The target is a DUF6314 domain-containing protein from Paracoccaceae.

Target sequence: MTPEHIADFAGRWQLSRRIDDAQAGQVLTFDGLCEIAQTKDGGDWLYREEGHMTLPDGGRMAGTRQYLWRQVGQTIAVFFEDGRFFHDFALEPSVSADHWCDPDQYAVSYDFEDWPNWSATWTVKGPRKDYVMATKFAKFLEK

Starting nanobody, numbered sequentially along the chain: QVQLQESGGGLVQPGGSLRLSCAASGTTDTKPVNGWYRQAPGKERELVASIMMGDFILYAESVEGRFTISRDNVKNTLYLQMNSLKPEDTAMYYCRDMQTGSWGQGTQVTVSS

Every structure and every effect on binding here comes from computation, not experiment.

## Round 1: positions 54 and 99

We begin with G54->I and Q99->D, and the variant shows better predicted binding. In the binder's CDR2, G54 has no lasting contact. Isoleucine settles among the target's Y67, F80, F86, Y106, W122 and M133, and its backbone hydrogen-bonds to Y67, replacing a bond from binder D55. In CDR3, position 99 trades contact with target R128 for a salt bridge to K129. Filling a hydrophobic pocket and pairing charges could both help. This variant becomes the parent sequence.

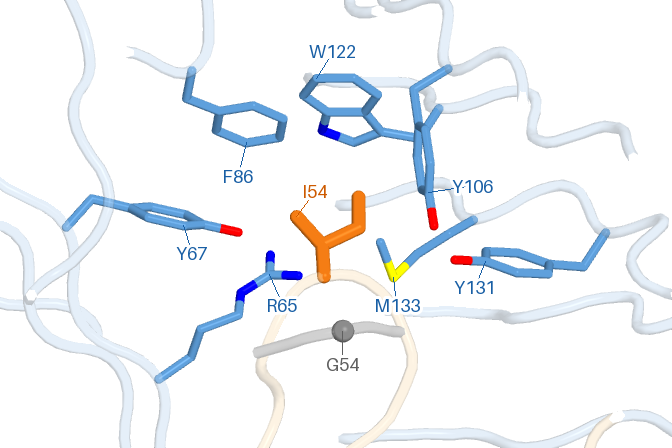
G54->I near target Y67, F86, Y106 and W122, with the old binder laid onto the new pose; the old side chain is gray, the new one orange and target residues blue. In every panel, a dashed line is a polar contact in that particular model; the text follows the consensus of the predictions, so the two can differ.

## Round 2: positions 58 and 99

With L58->E and D99->M, predicted recognition of the target is far poorer. In the parent sequence, L58 rests against target M53 and M61, and D99 pairs with K129. The variant cannot be placed reliably, so we have no new contacts to read. Putting a charge against methionines and removing a salt bridge are both plausible costs. We keep neither substitution.

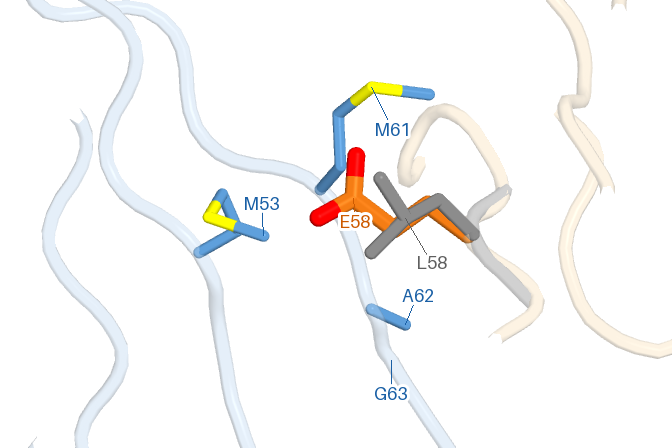
L58->E near target M53 and M61, with the variant laid onto the earlier design's pose.

## Round 3: positions 54 and 58

The I54->L, L58->S mutant should bind less avidly than the parent sequence. Leucine at 54 retains most of the pocket contacts, though it no longer lies against target Y67 and F80. The small, polar serine at 58 still reaches target M61 but loses M53. Thinner hydrophobic contact at either site could explain the decline, and the parent sequence stays.

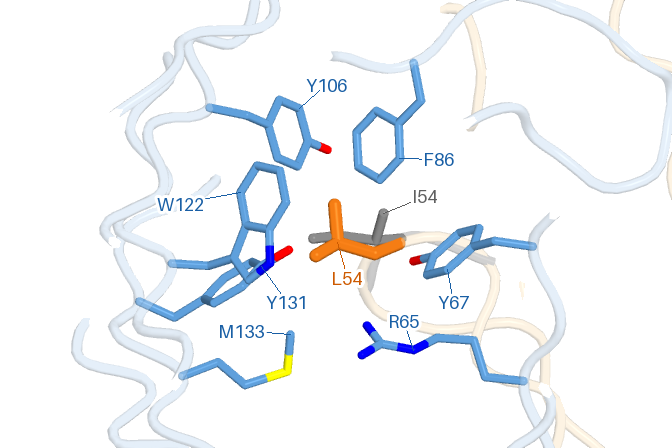
I54->L among target Y67, F86, Y106, W122 and M133.

## Round 4: positions 53 and 56

Predicted binding after M53->L and F56->L is improved. Leucine at binder position 53 does what methionine did, touching target I19 and Y131 and hydrogen-bonding to R65 through its backbone. L56 keeps target F30, G63, T64 and R65 but gives up target M53. The leucines may simply fit more comfortably, but the contacts don't explain the gain. Both enter the parent sequence.

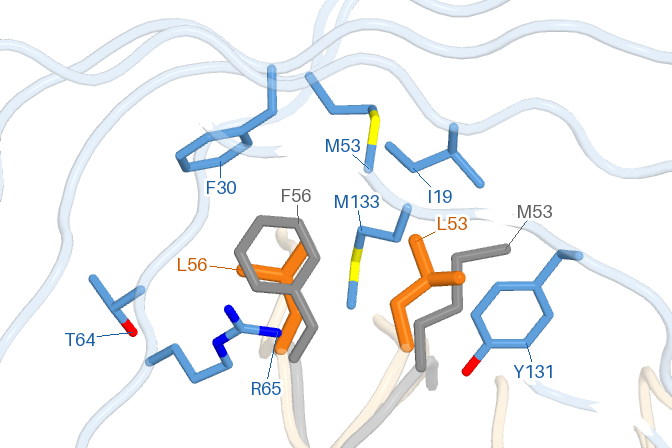
M53->L and F56->L beside target I19, F30, R65 and Y131.

## Round 5: positions 57 and 58

Together, I57->Y and L58->H are predicted to be detrimental to binding. Tyrosine preserves the backbone hydrogen bond from position 57 to target T64. Histidine still touches target M53 and M61, but its polar ring is probably a poorer partner for methionine than leucine is. Suspicion falls on position 58, although this pair cannot prove it. We discard both.

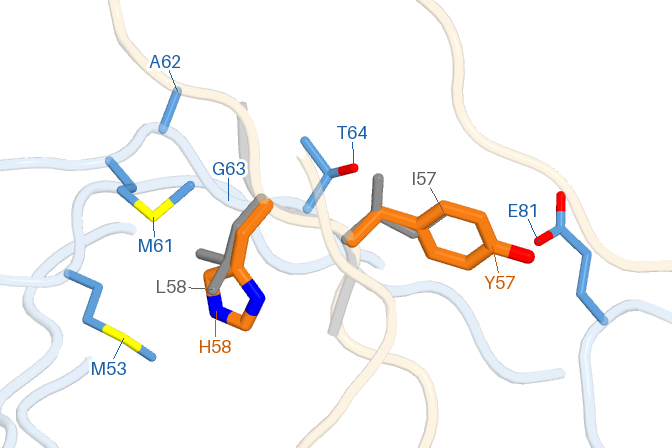
I57->Y and L58->H alongside target M53, M61, T64 and E81.

## Round 6: positions 53 and 54

The variant with L53->F and I54->L shows essentially unchanged predicted binding. F53 adds target L28 to I19 and Y131 but loses the backbone bond to R65. L54 stays in the pocket, without the F80 contact. Leucine therefore seems acceptable at 54, which points toward L58->S as the trouble in round 3. The parent sequence is retained.

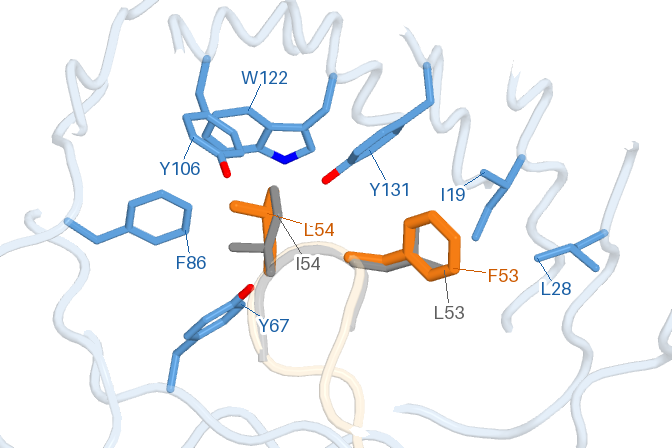
L53->F and I54->L near target I19, L28, Y67, W122 and Y131.

## Round 7: positions 29 and 59

With D29->T and Y59->S, modelled recognition of the target is intact. In CDR1, threonine gives up the salt bridge between D29 and target R128, apparently at little cost. Serine keeps the bond from position 59 to target A62, which joins backbone to backbone and so needs no aromatic ring. Neither substitution is carried forward.

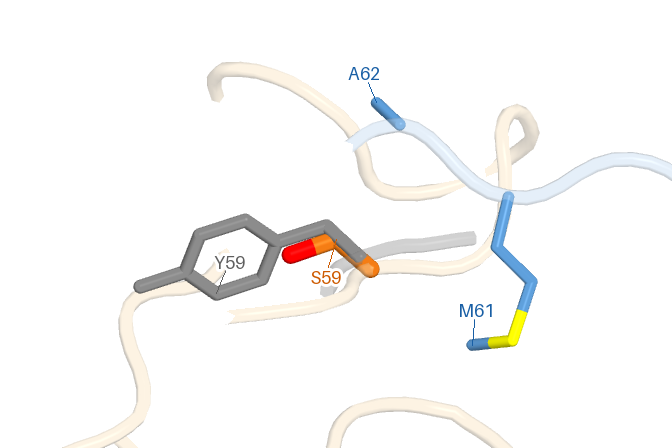
Y59->S beside target M61 and A62.

## Round 8: positions 55 and 57

The D55->V, I57->Y mutant should bind about as well as the parent sequence. Valine touches target F80 just as aspartate does. Y57 keeps its backbone bond to target T64 and adds a hydrogen bond to E81, while binder D99 loses its salt bridge. Since tyrosine is tolerated here, L58->H becomes the likelier cause of the decline in round 5. We stay with the parent sequence.

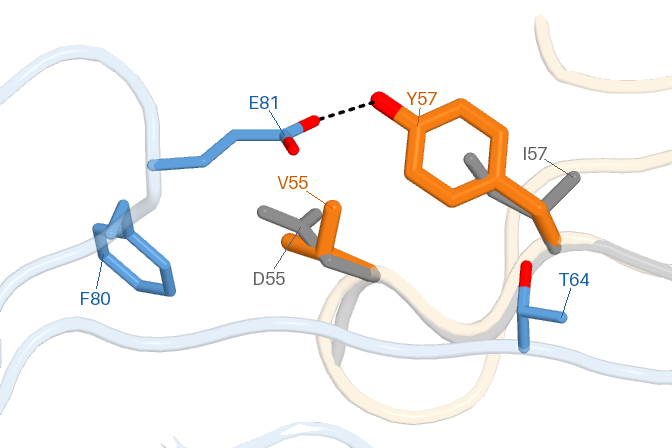
D55->V and I57->Y near target T64, F80 and E81.

## Round 9: positions 53 and 59

After L53->R and Y59->W, computed binding is about the same. Arginine forms a salt bridge with target D21 and keeps Y131, but loses I19 and the backbone bond to R65. Tryptophan retains the bond to target A62 and spreads over A62, G63 and T64. These new contacts may only offset what is lost, and neither substitution is adopted.

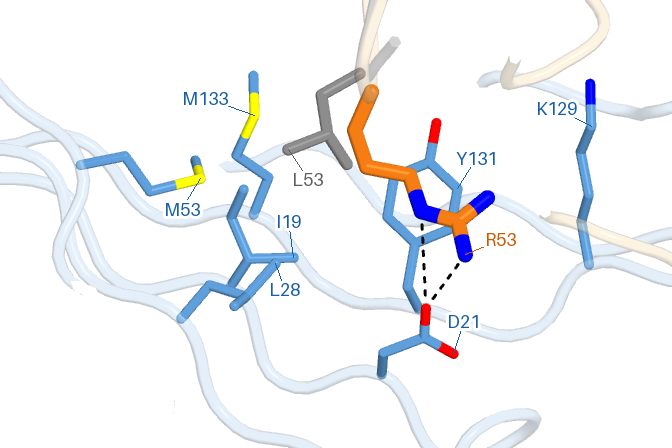
L53->R near target I19, D21 and Y131.

## Round 10: positions 53 and 58

The pair L53->W and L58->K is predicted to be severely detrimental to binding. Tryptophan reaches target I19, L28, M53 and Y131 and hydrogen-bonds to D21, though the backbone bond to R65 goes and binder L56 loses some contact. Lysine brings a charge against target M53 and M61. Given the other results at 58, lysine is the stronger suspect, but tryptophan's bulk may contribute. Both are dropped.

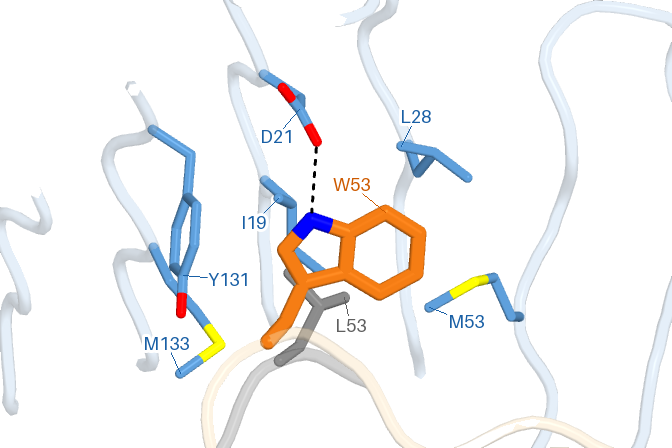
L53->W among target I19, D21, L28, M53 and Y131.

## Round 11: positions 31 and 53

The K31->I, L53->F variant shows little change in predicted binding. K31 only grazes target R128, and isoleucine finds no stable partner, so little seems at stake there. F53 extends to target L28 and M53, this time keeping the backbone bond to R65, while binder D99 loses its salt bridge. Again a larger residue at 53 brings no net benefit, and the parent sequence stands.

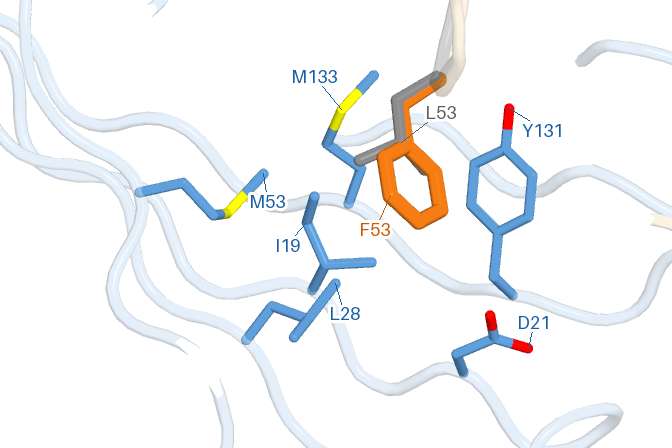
L53->F beside target I19, L28, M53 and Y131.

## Round 12: positions 55 and 56

With D55->E and L56->Q, predicted recognition is preserved. The longer acid at 55 still touches target F80. Glutamine at 56 holds on to target F30 but lets go of G63, T64 and R65, suggesting that those side contacts contribute little. We carry neither forward.

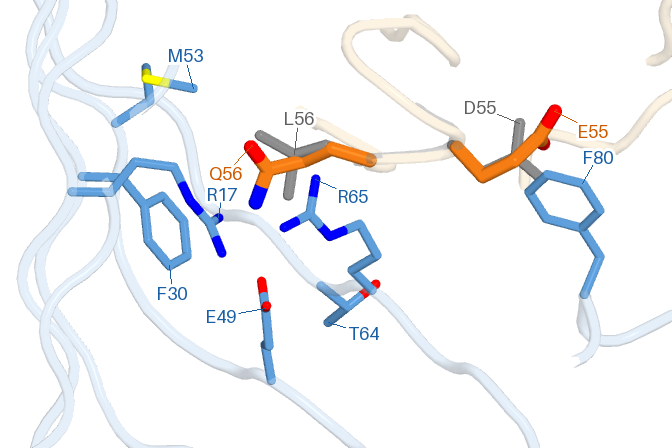
D55->E and L56->Q near target F30, T64, R65 and F80.

## Round 13: positions 34 and 57

The N34->M, I57->K mutant should bind more avidly than the parent sequence. Lysine keeps the backbone bond to target T64 and adds a salt bridge to E81. Position 34 has no steady target contact before or after, yet nearby in CDR1, T30 now hydrogen-bonds to the backbone of target D102, and K31 meets C101. The gain could come from the charge pair, an indirect effect of methionine on the loop, or both. This is our new parent sequence.

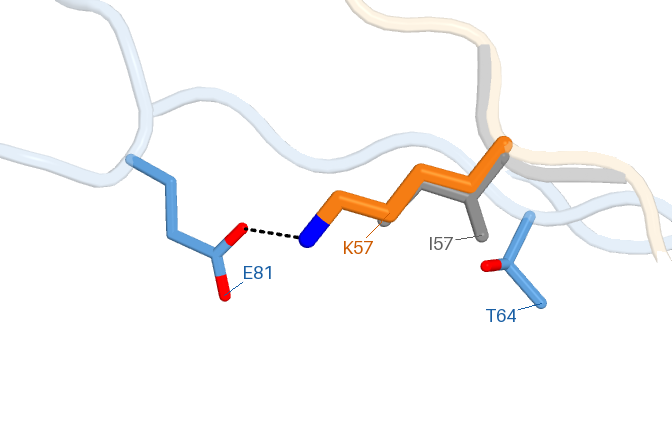
I57->K beside target T64 and E81.

## Round 14: positions 31 and 59

Modelled binding after K31->R and Y59->H is largely unchanged. Arginine keeps lysine's contacts with target F80 and C101, although it comes close to the similarly charged R84. Histidine maintains the backbone bond to target A62. With the main contacts at both positions preserved, a neutral result makes sense. We keep the parent sequence.

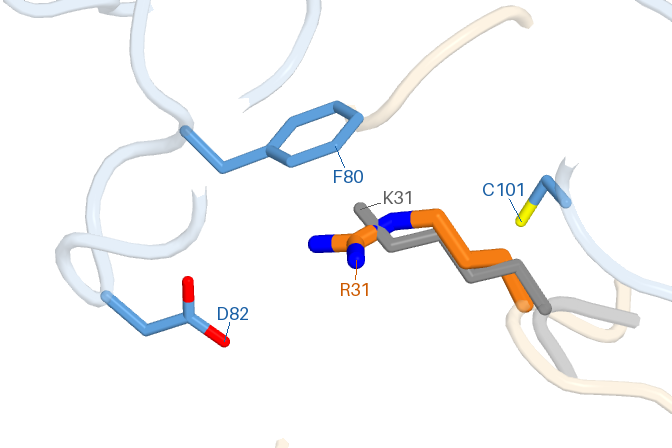
K31->R near target F80, D82 and C101.

## Round 15: positions 29 and 30

Applied together, D29->M and T30->I are predicted to weaken binding. In the parent sequence, D29 touches target P103 and pairs with R128, while T30 touches C101 and hydrogen-bonds to D102. Neither hydrophobic replacement holds a steady contact. Losing D29 was tolerated in round 7, so T30 may matter more, although that test used an earlier parent sequence. We keep the polar pair.

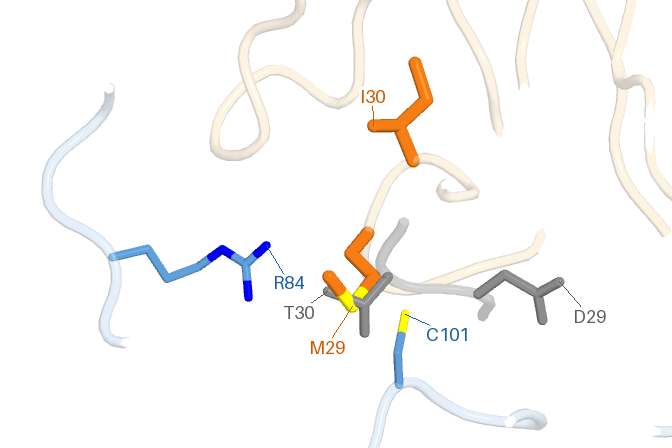
D29->M and T30->I near target R84 and C101, with the old binder laid onto the new pose.

## Round 16: positions 56 and 59

The variant with L56->Y and Y59->R shows poorer predicted binding. Tyrosine keeps target F30 and R65, adds G63 and T64, and hydrogen-bonds to E49. Arginine retains the backbone bond to target A62. These contacts don't account for the decline, and we cannot tell which substitution is responsible. Neither is kept.

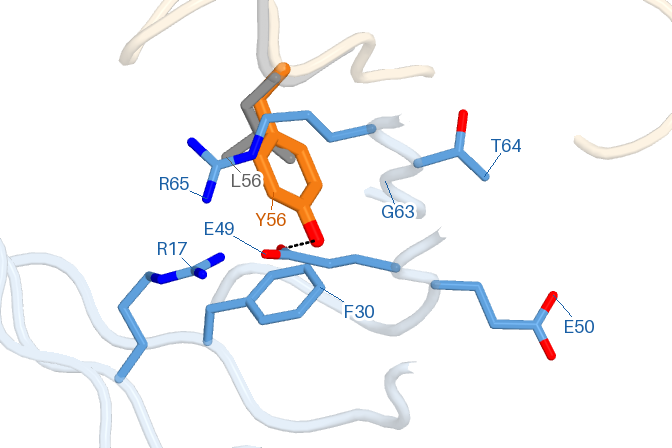
L56->Y among target F30, E49, G63, T64 and R65.

## Round 17: positions 53 and 57

With L53->F and K57->L, computed recognition of the target is intact. Phenylalanine exchanges target K129 and M133 for I19, L28 and M53, keeping Y131 and the bond to R65. Leucine preserves the backbone bond to target T64 but cannot pair with E81. Either that salt bridge is worth little or F53 compensates, so we should be cautious about crediting lysine for round 13. The parent sequence remains.

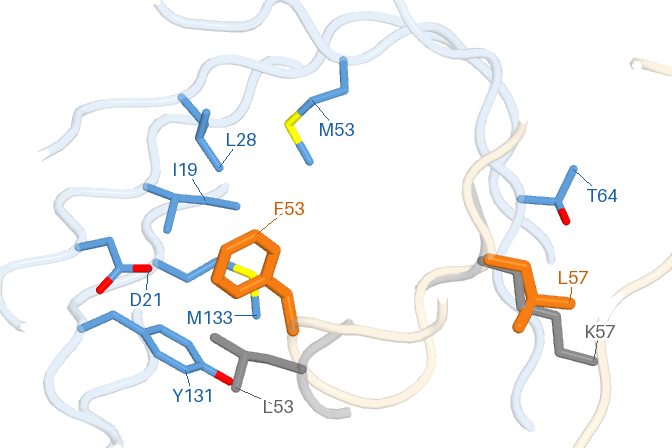
L53->F and K57->L near target I19, L28, T64 and Y131.

## Round 18: positions 33 and 56

The V33->L, L56->H mutant should bind much as the parent sequence does. Leucine at 33 turns a glancing touch on target K129 into closer contact. Histidine keeps target F30 and R65, adds M53 and M133, and hydrogen-bonds to R17. The cost of burying a polar ring may cancel those additions. We adopt neither.

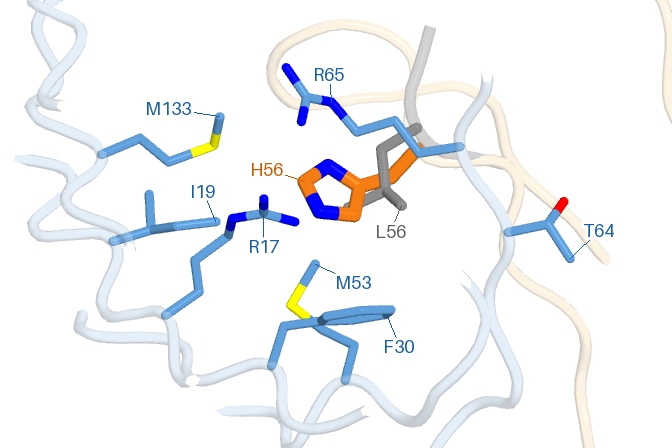
L56->H among target R17, F30, M53, R65 and M133.

The best design overall is the one from round 13, carrying N34->M, M53->L, G54->I, F56->L, I57->K and Q99->D. Its interface is modelled with confidence, and it is predicted to bind far better than the starting nanobody.

Final sequence: QVQLQESGGGLVQPGGSLRLSCAASGTTDTKPVMGWYRQAPGKERELVASIMLIDLKLYAESVEGRFTISRDNVKNTLYLQMNSLKPEDTAMYYCRDMDTGSWGQGTQVTVSS

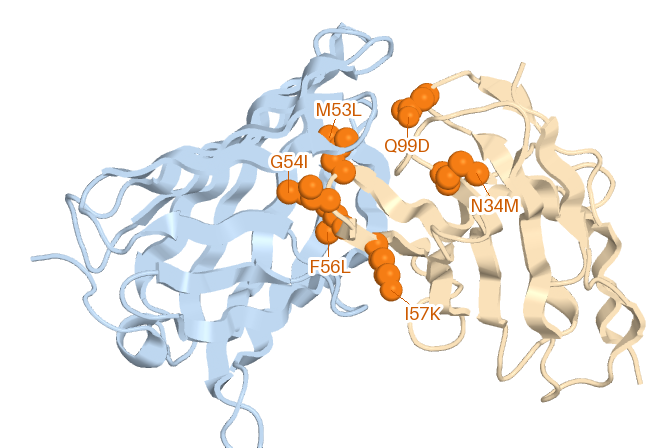
The whole final complex, with the target pale blue, the binder pale orange and side chains that differ from the start as orange spheres.

So what does this target want? The predictions favor an interface built around CDR2, with isoleucine or leucine at binder position 54 filling the pocket of target F86, Y106, W122 and M133. They favor leucine at 58 against target M53 and M61, since every variant with a polar or charged residue there fares worse. Leucine also serves at 53 and 56, where larger side chains add contacts without a predicted gain.

Binder positions 57 and 59 bond to target T64 and A62 through the backbone and accept varied side chains, with K57 also able to reach target E81. Position 55 appears permissive too. Around this core, the predictions favor polar D29 and T30 facing the target's D102, P103 and R128, and an acid at 99 near K129. M34 belongs to the best design, though its role is unresolved.

The things to avoid, on these predictions, are charge or polarity at 58, hydrophobic replacement of 29 and 30 together, and the combination of tyrosine at 56 with arginine at 59.